The target was the YhcG N-terminal domain-containing protein from Limnohabitans sp.

Target sequence: MRKKTELNSEGKGLSAFHNEIKQILQSARSKAQTAVNSAMVEAYWLIGKRIVEEEQAGKAKAKYGKRLMEELSIALTSDFGKGFSYANLYNCRQFYLKFPEQNILYTLCRELSWSHCRLIMRVDDPKAVEYYCHESRAENWTVRELERNIKSHSYQRLLSSQANPTNKTAPKGKLLDFIKDPYVLEFLQLPEQGTLKESKLEQAIFILT

Starting minibinder sequence: MSEAEFMAEFEELANDDDEDNPLFRELVSAFASYARALFKTFGDSDGARDAASQMLSYLRRMRRLLRALRR

Co-folded model of the target and the binder:
């Protein structure tokens, strides 16, 4: 016997019930997405740390540096799948060099995706870094929005014109796009958005809507 | 695998942290909570089971990666 949810009093109560369930699922999903961000950034930071430590320990192995990352890329890809290209390992190395203290994972980069962190690590001014990290979280910027703000010097414009709150409240749709971060999708071996067969995780959520 | 078996696997991962890693424990806790919400909403469906299975697979791969990076 399957339990049935019947329409109870007046339809209006049923609509409110559906919205409560949807919000519970979205909240749980949002917490999971945030935790994935933190774990992925931590993994990539640790990879960068390890690369730099091996380079420093191998001072007599200067010819070994490029070979080190090429060999590491092959090994990590073999053991863990995609997401460990040579180019991405170089980004990990640069991220650690930029932010060598692990507490960055709990402060400045908290809740940001690896794709956001790759852009932010290239910003020279530490105060601009703080601004872009804060705005990315507060306004739920996509990677493209963050990139546009960096390229158009939004921080410098803020300093010269006194801050106007020109931002608009971002809908929850931007948070739903996080699970489709290409580094997360590659690590999970999930298809990109737009294929006919989406993740069953996302499919289970959208059945209610 | 049943909902109870999935929840036991999530608990094993949370307790099998060789080092105190608060970010990994938060990840396991968040995934377990999301899987529980999916089972409560959709029952013991193929969708809920497949999502829980994908979450466990991700957690095990992340644990292996983090252990390898920490020595």
């Amino acid at each position: 016997m399957r339990k049935k949810t019947e329409l109870n009093s007046e339809g209006k109560g049923l609509s409110a019930f559906h919205n409560e369930i949807k919000q519970i699922l979205q909240s749980a999903r949002s917490k999971a997405q945030t935790a994935v961000n933190s774990a992925m950034v931590e993994a990539y930071w640790l990879i960068g740390k390890r690369i730099v430590e091996e380079e420093q320990a191998g001072k007599a192995k200067a010819k070994y540096g490029k070979r080190l990352m090429e060999e590491l890329s092959i090994a990590l890809t073999s053991d863990f799948g995609k997401g460990f290209s040579y180019a991405n390992l170089y980004n990990c190395r640069q991220f650690y060099l930029k932010f060598p203290e692990q507490n960055i994972l709990y402060t400045l980069c908290r809740e940001l995706s690896w794709s956001h962190c790759r852009l932010i690590m290239r910003v020279d001014d530490p105060k601009a870094v703080e601004y872009y990290c804060h705005e990315s979280r507060a306004e739920n910027w996509t990677v493209r929005e963050l990139e546009r703000n960096i390229k158009s010097h939004s921080y410098q414009r803020l300093l010269s014109s006194q801050a106007n709150p020109t931002n608009k409240t971002a809908p929850k749709g931007k948070l739903l796009d996080f699970i489709k971060d290409p580094y997360v999708l590659e690590f999970l071996q999930l298809p990109e958005q737009g294929t006919l067969k989406e993740s069953k995780l996302e499919q289970a959520i959208f059945i209610l809507t | 695998m049943s909902e109870a078996e999935f929840m036991a696997e999530f608990e094993e991962l949370a307790n099998d942290d060789d080092e105190d890693n608060p970010l990994f424990r938060e990840l396991v806790s968040a995934f377990a909570s999301y899987a529980r919400a999916l089972f409560k909403t959709f029952g013991d469906s193929d969708g809920a089971r497949d999502a829980a299975s994908q979450m466990l697979s991700y957690l095990r791969r992340m644990r292996r990666l983090l252990r390898a990076l920490r020595r």

All structures and binding outcomes described here were computed, and none was measured.

The first candidate, bearing F31L, outperformed the starting design by a wide margin in predicted binding. In the binder's second helix, Phe31 had rested against the target's Ala32 and Val36, whereas the smaller leucine touched only Ala32. Losing a contact does not explain a gain, but leucine may have fitted this closely packed spot more easily than a rigid ring. F31L was carried forward.

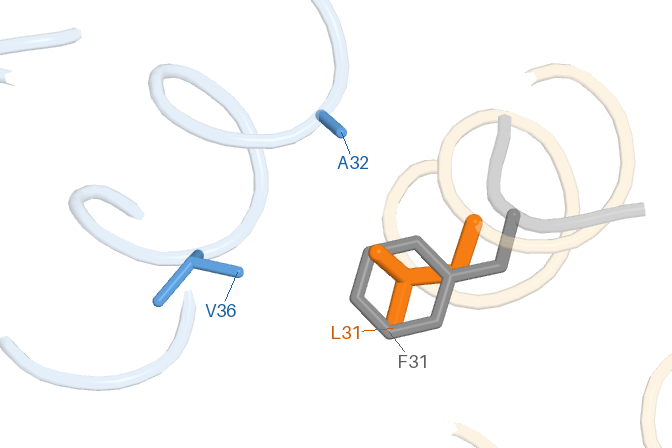
F31L is shown near target Ala32 and Val36, with the old side chain gray, the new one orange and the target's residues blue. Here and below, any dashes link polar atoms that lie close in one sampled model; only those that persist from model to model count as bonds in the text.

The predicted change in binding for L69Y+R71K was a large decrease from the best design so far, and the pair was dropped. In the binder's third helix, Tyr69 kept leucine's contacts with target Leu46 and Ile47 and added Arg50 and Leu76. At the binder's tip, Arg71 had sat near the like-charged target Arg50, while Lys71 made no lasting contact. Elsewhere, binder Leu23 and Leu66 gained contacts, but binder Tyr58 lost target Met40. The bulky tyrosine may have disturbed the helix's seating, though neither mutation was tested alone.

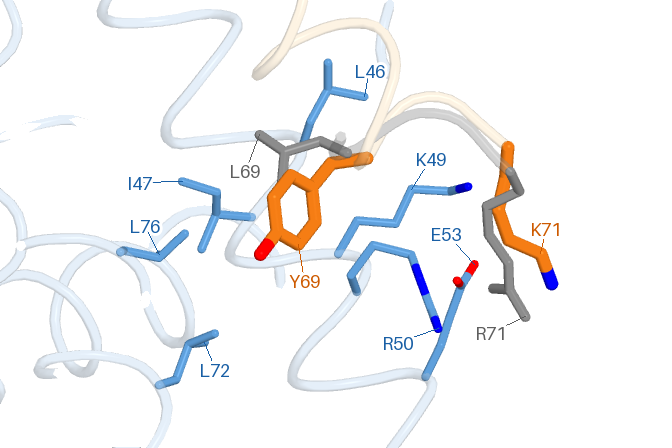
L69Y+R71K is shown with target Leu46, Ile47, Arg50 and Leu76.

The computed consequence of Y34L was weakened binding, so tyrosine stayed. From the binder's second helix, Tyr34 had spanned target Leu25, Ala28, Arg29 and Ala32. Leucine reached only Ala28 and Arg29, and binder Leu31 also lost its hold on Ala32. The shorter side chain probably covered too little of this target helix.

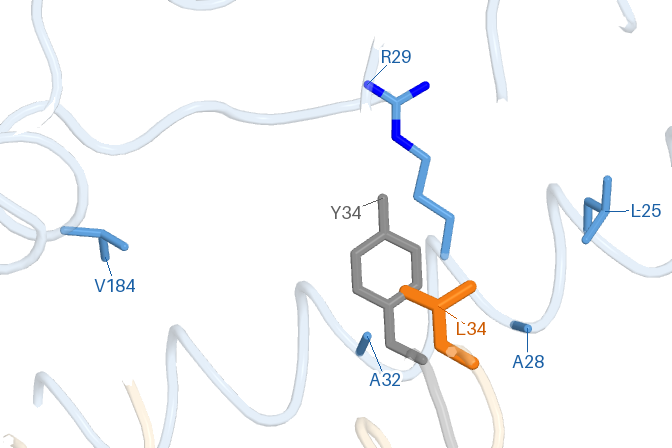
Y34L is shown with target Leu25, Ala28, Arg29 and Ala32.

Relative to the best design so far, Y34F was predicted to bind far worse and was set aside. Phenylalanine kept target Ala28, Arg29 and Ala32 but traded Leu25 for Ile205. Both replacements of binder Tyr34 thus removed the hydroxyl and lost Leu25, suggesting that the whole tyrosine mattered for reach or positioning. The contacts did not explain why the more conservative mutation cost more.

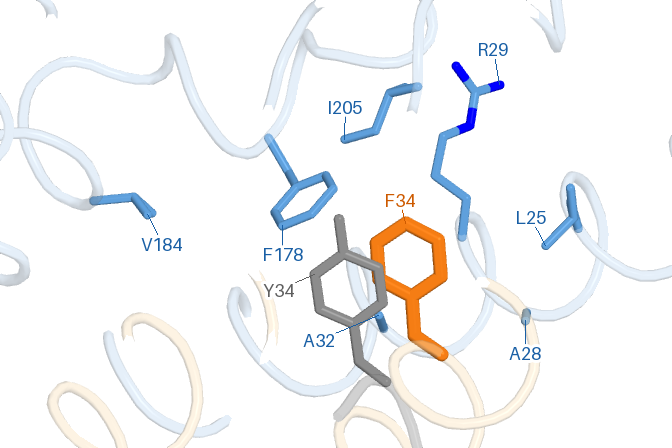
Y34F is shown among target Leu25, Ala28, Arg29, Ala32 and Ile205.

The candidate bearing D46E performed about like the best design so far in modelled binding. Neither aspartate nor glutamate made a stable target contact from this position in the binder's third helix. Lengthening a side chain there while keeping its charge presumably changed little for the target, and the mutation was not kept.

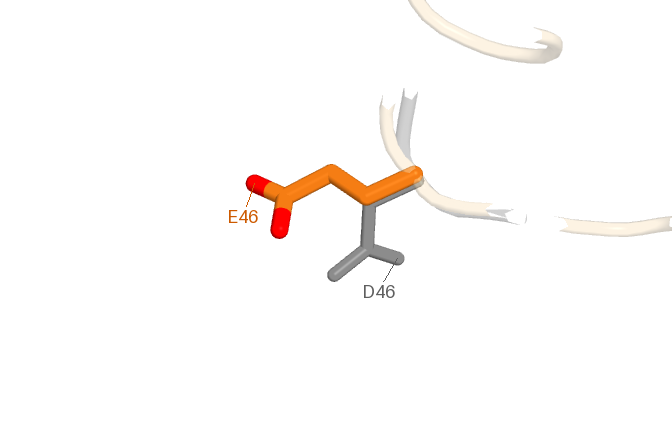
D46E is shown with the old binder laid onto the new pose and no target residue near enough to draw.

For L27K, the expected change in binding was a steep decrease, and leucine was retained. Leu27, in the binder's second helix, had nestled against target Ala35 and Val36. With lysine there, the binder could not be placed reliably on the target. A likely reason is that these nonpolar residues offer a charged group nothing to replace the water it sheds on burial.

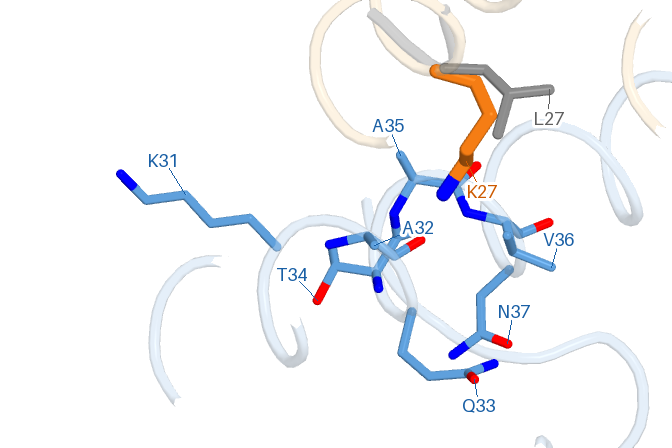
L27K is shown near target Ala32, Ala35 and Val36, with the variant laid onto the earlier design's pose.

The predicted consequence of R71H was roughly preserved binding, and the mutation was not adopted. Histidine, which is mostly neutral, only grazed target Arg50, where the binder's terminal arginine had brought a like charge close. Binder Tyr58 also lost contact with target Met40. Either that loss offset the relief, or repulsion at a loose chain end had cost little to begin with.

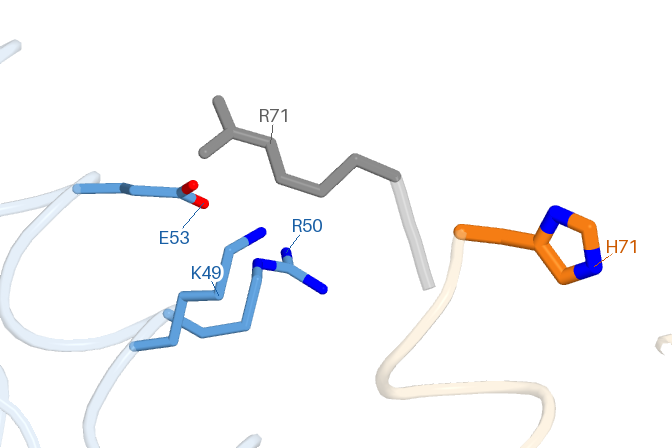
R71H is shown beside target Lys49, Arg50 and Glu53.

Compared with the best design so far, L27H+M55F was expected to bind much worse and was discarded. Binder Leu27 had lain against target Ala35 and Val36, while Met55 in the binder's third helix had no consistent partner. The candidate gave no trustworthy arrangement from which to read new contacts. A polar ring on that nonpolar patch was a plausible culprit, in line with L27K, but added bulk at position 55 could also have contributed.

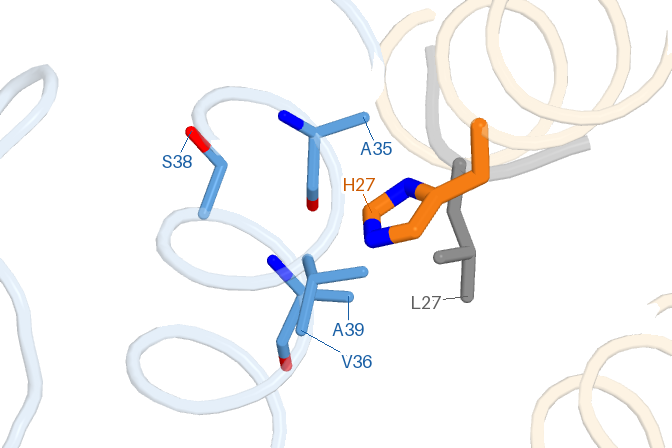
L27H is shown with target Ala35, Val36, Ser38 and Ala39.

The binder bearing A37Y+Q54S greatly underperformed the best design so far in the predictions, and neither mutation was kept. Ala37 in the binder's second helix had only brushed target Leu25 and Ala28, and Gln54 in its third had made no steady contact. The new complex was too uncertain to interpret. A lightly touching alanine may mark a gap too narrow for tyrosine, although the serine's effect could not be separated.

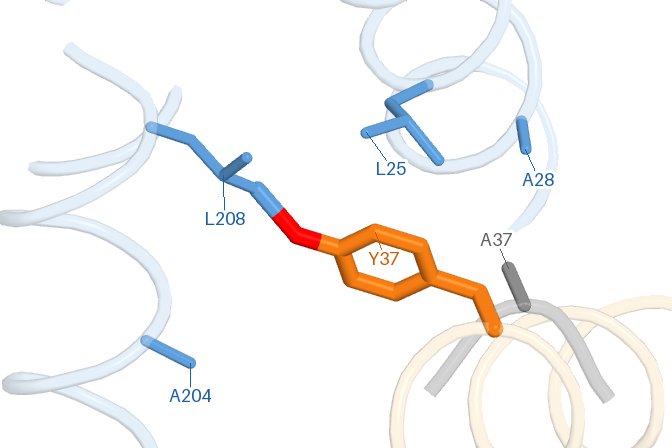
A37Y is shown near target Leu25, Ala28, Ala204 and Leu208.

The computed change in binding for P22A was a large decrease, so proline remained. At the start of the binder's second helix, Pro22 had made glancing contact with target Tyr106, which alanine did not maintain. So faint a contact hardly explained the size of the loss. Proline restricts the backbone, and it may have helped hold this end of the helix in position.

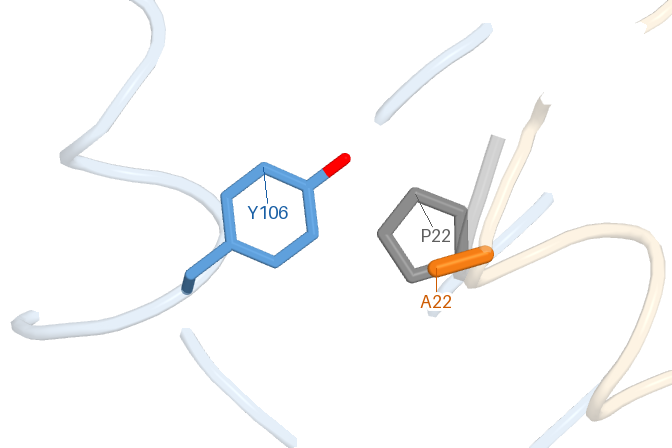
P22A is shown next to target Tyr106.

The modelled consequence of L38Y+L65W was greatly weakened binding, and both leucines stayed. Leu38 in the binder's second helix had met target Leu25, and Leu65 in its third had leaned on target Phe80 and Phe84. With the larger aromatics, no dependable binding geometry emerged. Either ring might have overfilled a hydrophobic site that leucine already occupied well.

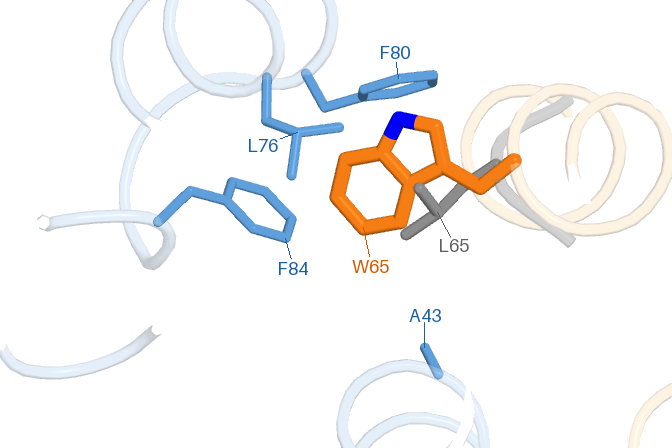
L65W is shown with target Ala43, Leu76, Phe80 and Phe84, with the variant laid onto the earlier design's pose.

Relative to the best design so far, F42Y+A68L was predicted to bind better, and both mutations joined F31L. In the binder's second helix, Tyr42 preserved phenylalanine's contacts with target Leu25 and Leu208. In the third, Ala68 had scarcely reached target Arg50, whereas Leu68 settled against target Phe80. That added hydrophobic contact offered a reasonable explanation, but the credit belonged to the pair, since neither was tried separately.

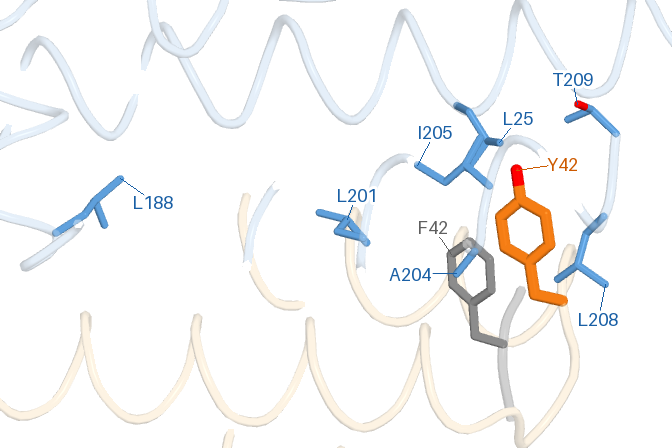
F42Y is shown among target Leu25, Ala204, Ile205 and Leu208.

The candidate bearing L27F+R61A fell far short of the best design so far in computed binding and was dropped. Binder Leu27 had covered target Ala35 and Val36, and Arg61 in the binder's third helix had lain against target Gln189. The candidate's placement was unreliable. Phenylalanine is nonpolar, so together with the lysine and histidine results this hinted that position 27 needed leucine's shape as well as its hydrophobicity. R61A, however, might have shared the blame.

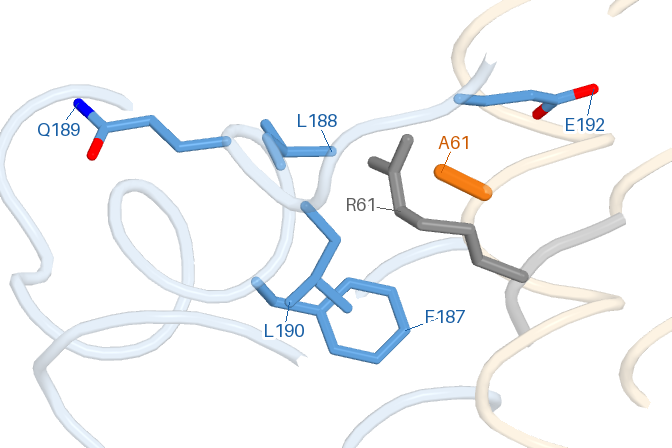
R61A is shown near target Phe187, Leu188, Gln189 and Leu190.

For L23F+R61S, the predicted change in binding was an increase, and both mutations were carried forward. Early in the binder's second helix, Phe23 kept leucine's contacts with target Glu42 and Tyr106 and extended to Ser38 and Leu105. Binder Ser61 gave up arginine's contact with target Gln189 and just skimmed Phe80. The binder also shifted, so that its Leu31 left target Ala32 and its Leu65 left target Phe187. The broader ring may have filled its site better, or the small serine may have allowed a better seating; this candidate could not distinguish the two.

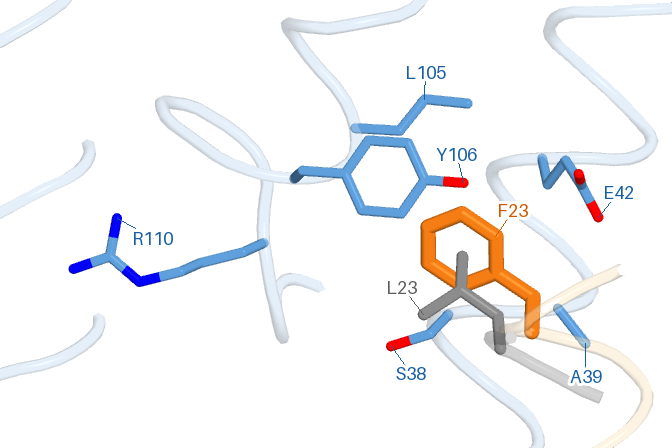
L23F is shown with target Ser38, Glu42, Leu105 and Tyr106.

The expected consequence of L66F was essentially preserved binding, so leucine was kept. In the binder's third helix, Leu66 had only grazed target Glu42 and Leu46. Phenylalanine pressed against both, along with Ala39 and Ala43, and binder Leu31 regained target Ala32. The contacts did not explain why this brought no benefit, a reminder that a fuller interface need not be a more favorable one.

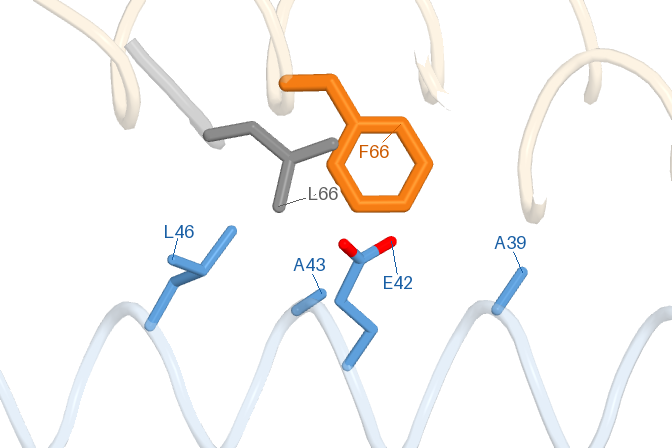
L66F is shown beside target Ala39, Glu42, Ala43 and Leu46.

Against the best design so far, G47A was predicted to bind about the same and was not retained. Gly47 in the binder's third helix had no regular target contact, and alanine's methyl group only just reached target Leu196. Alanine generally suits helices better than glycine, but this position was probably too peripheral for so small a change to matter.

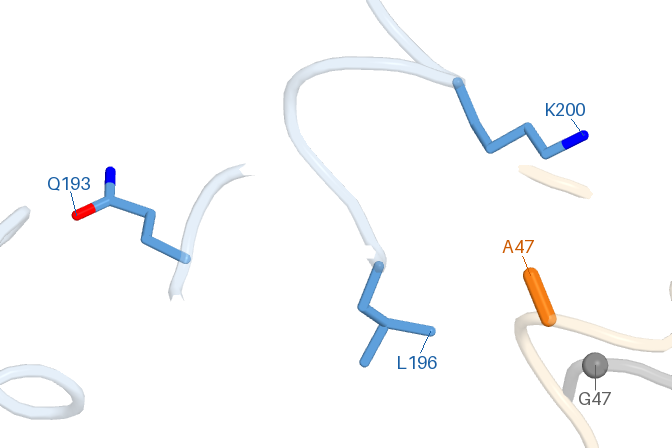
G47A is shown near target Gln193, Leu196 and Lys200.

The best design overall carried L23F+F31L+F42Y+R61S+A68L. It was predicted to bind far better than the starting design, and its interface was modelled with confidence.

Final sequence: MSEAEFMAEFEELANDDDEDNPFFRELVSALASYARALFKTYGDSDGARDAASQMLSYLRSMRRLLRLLRR

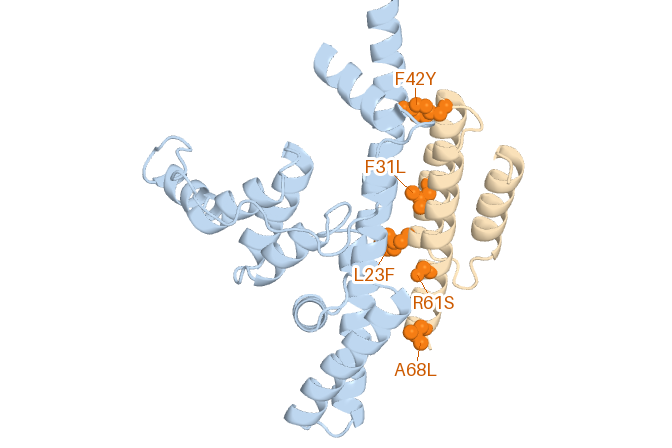
The whole final complex is shown with the target pale blue, the binder pale orange and the side chains that differ from the start as orange spheres.

For this target, the predictions favored a largely hydrophobic face built from the binder's second and third helices. Along the second, they favored proline at 22 against target Tyr106, leucine at 27 on target Ala35, Val36 and Ala39, and tyrosine at 34 across target Ala28, Arg29 and Ala32. Leucine was preferred to phenylalanine at 31, despite making no steady contact in the final complex. Binder Phe23, by target Leu105 and Tyr106, and binder Tyr42, on target Leu25, were each favored as part of a pair, with Ser61 and Leu68 respectively.

Along the third helix, binder Tyr58 covered target Val36, Met40 and Phe187, binder Met62 met target Ala39, and the leucines at 65 and 69 lay on target Phe80 and Phe84 and on target Leu46 and Ile47. Modelled hydrogen bonds edged this face, linking binder Asn21 to target Glu42, binder Arg64 to the backbone of target Asp79, and the backbone of binder Leu68, which had left Phe80, to target Arg50.

The predictions argued against placing a charge at 27 or replacing binder Pro22 or Tyr34. With less certainty, because those mutations came in pairs, they also disfavored rings at 27 and large aromatics at 37, 38, 65 and 69. Overall, they favored side chains that matched the shape of each nonpolar patch over those that simply touched more of the target.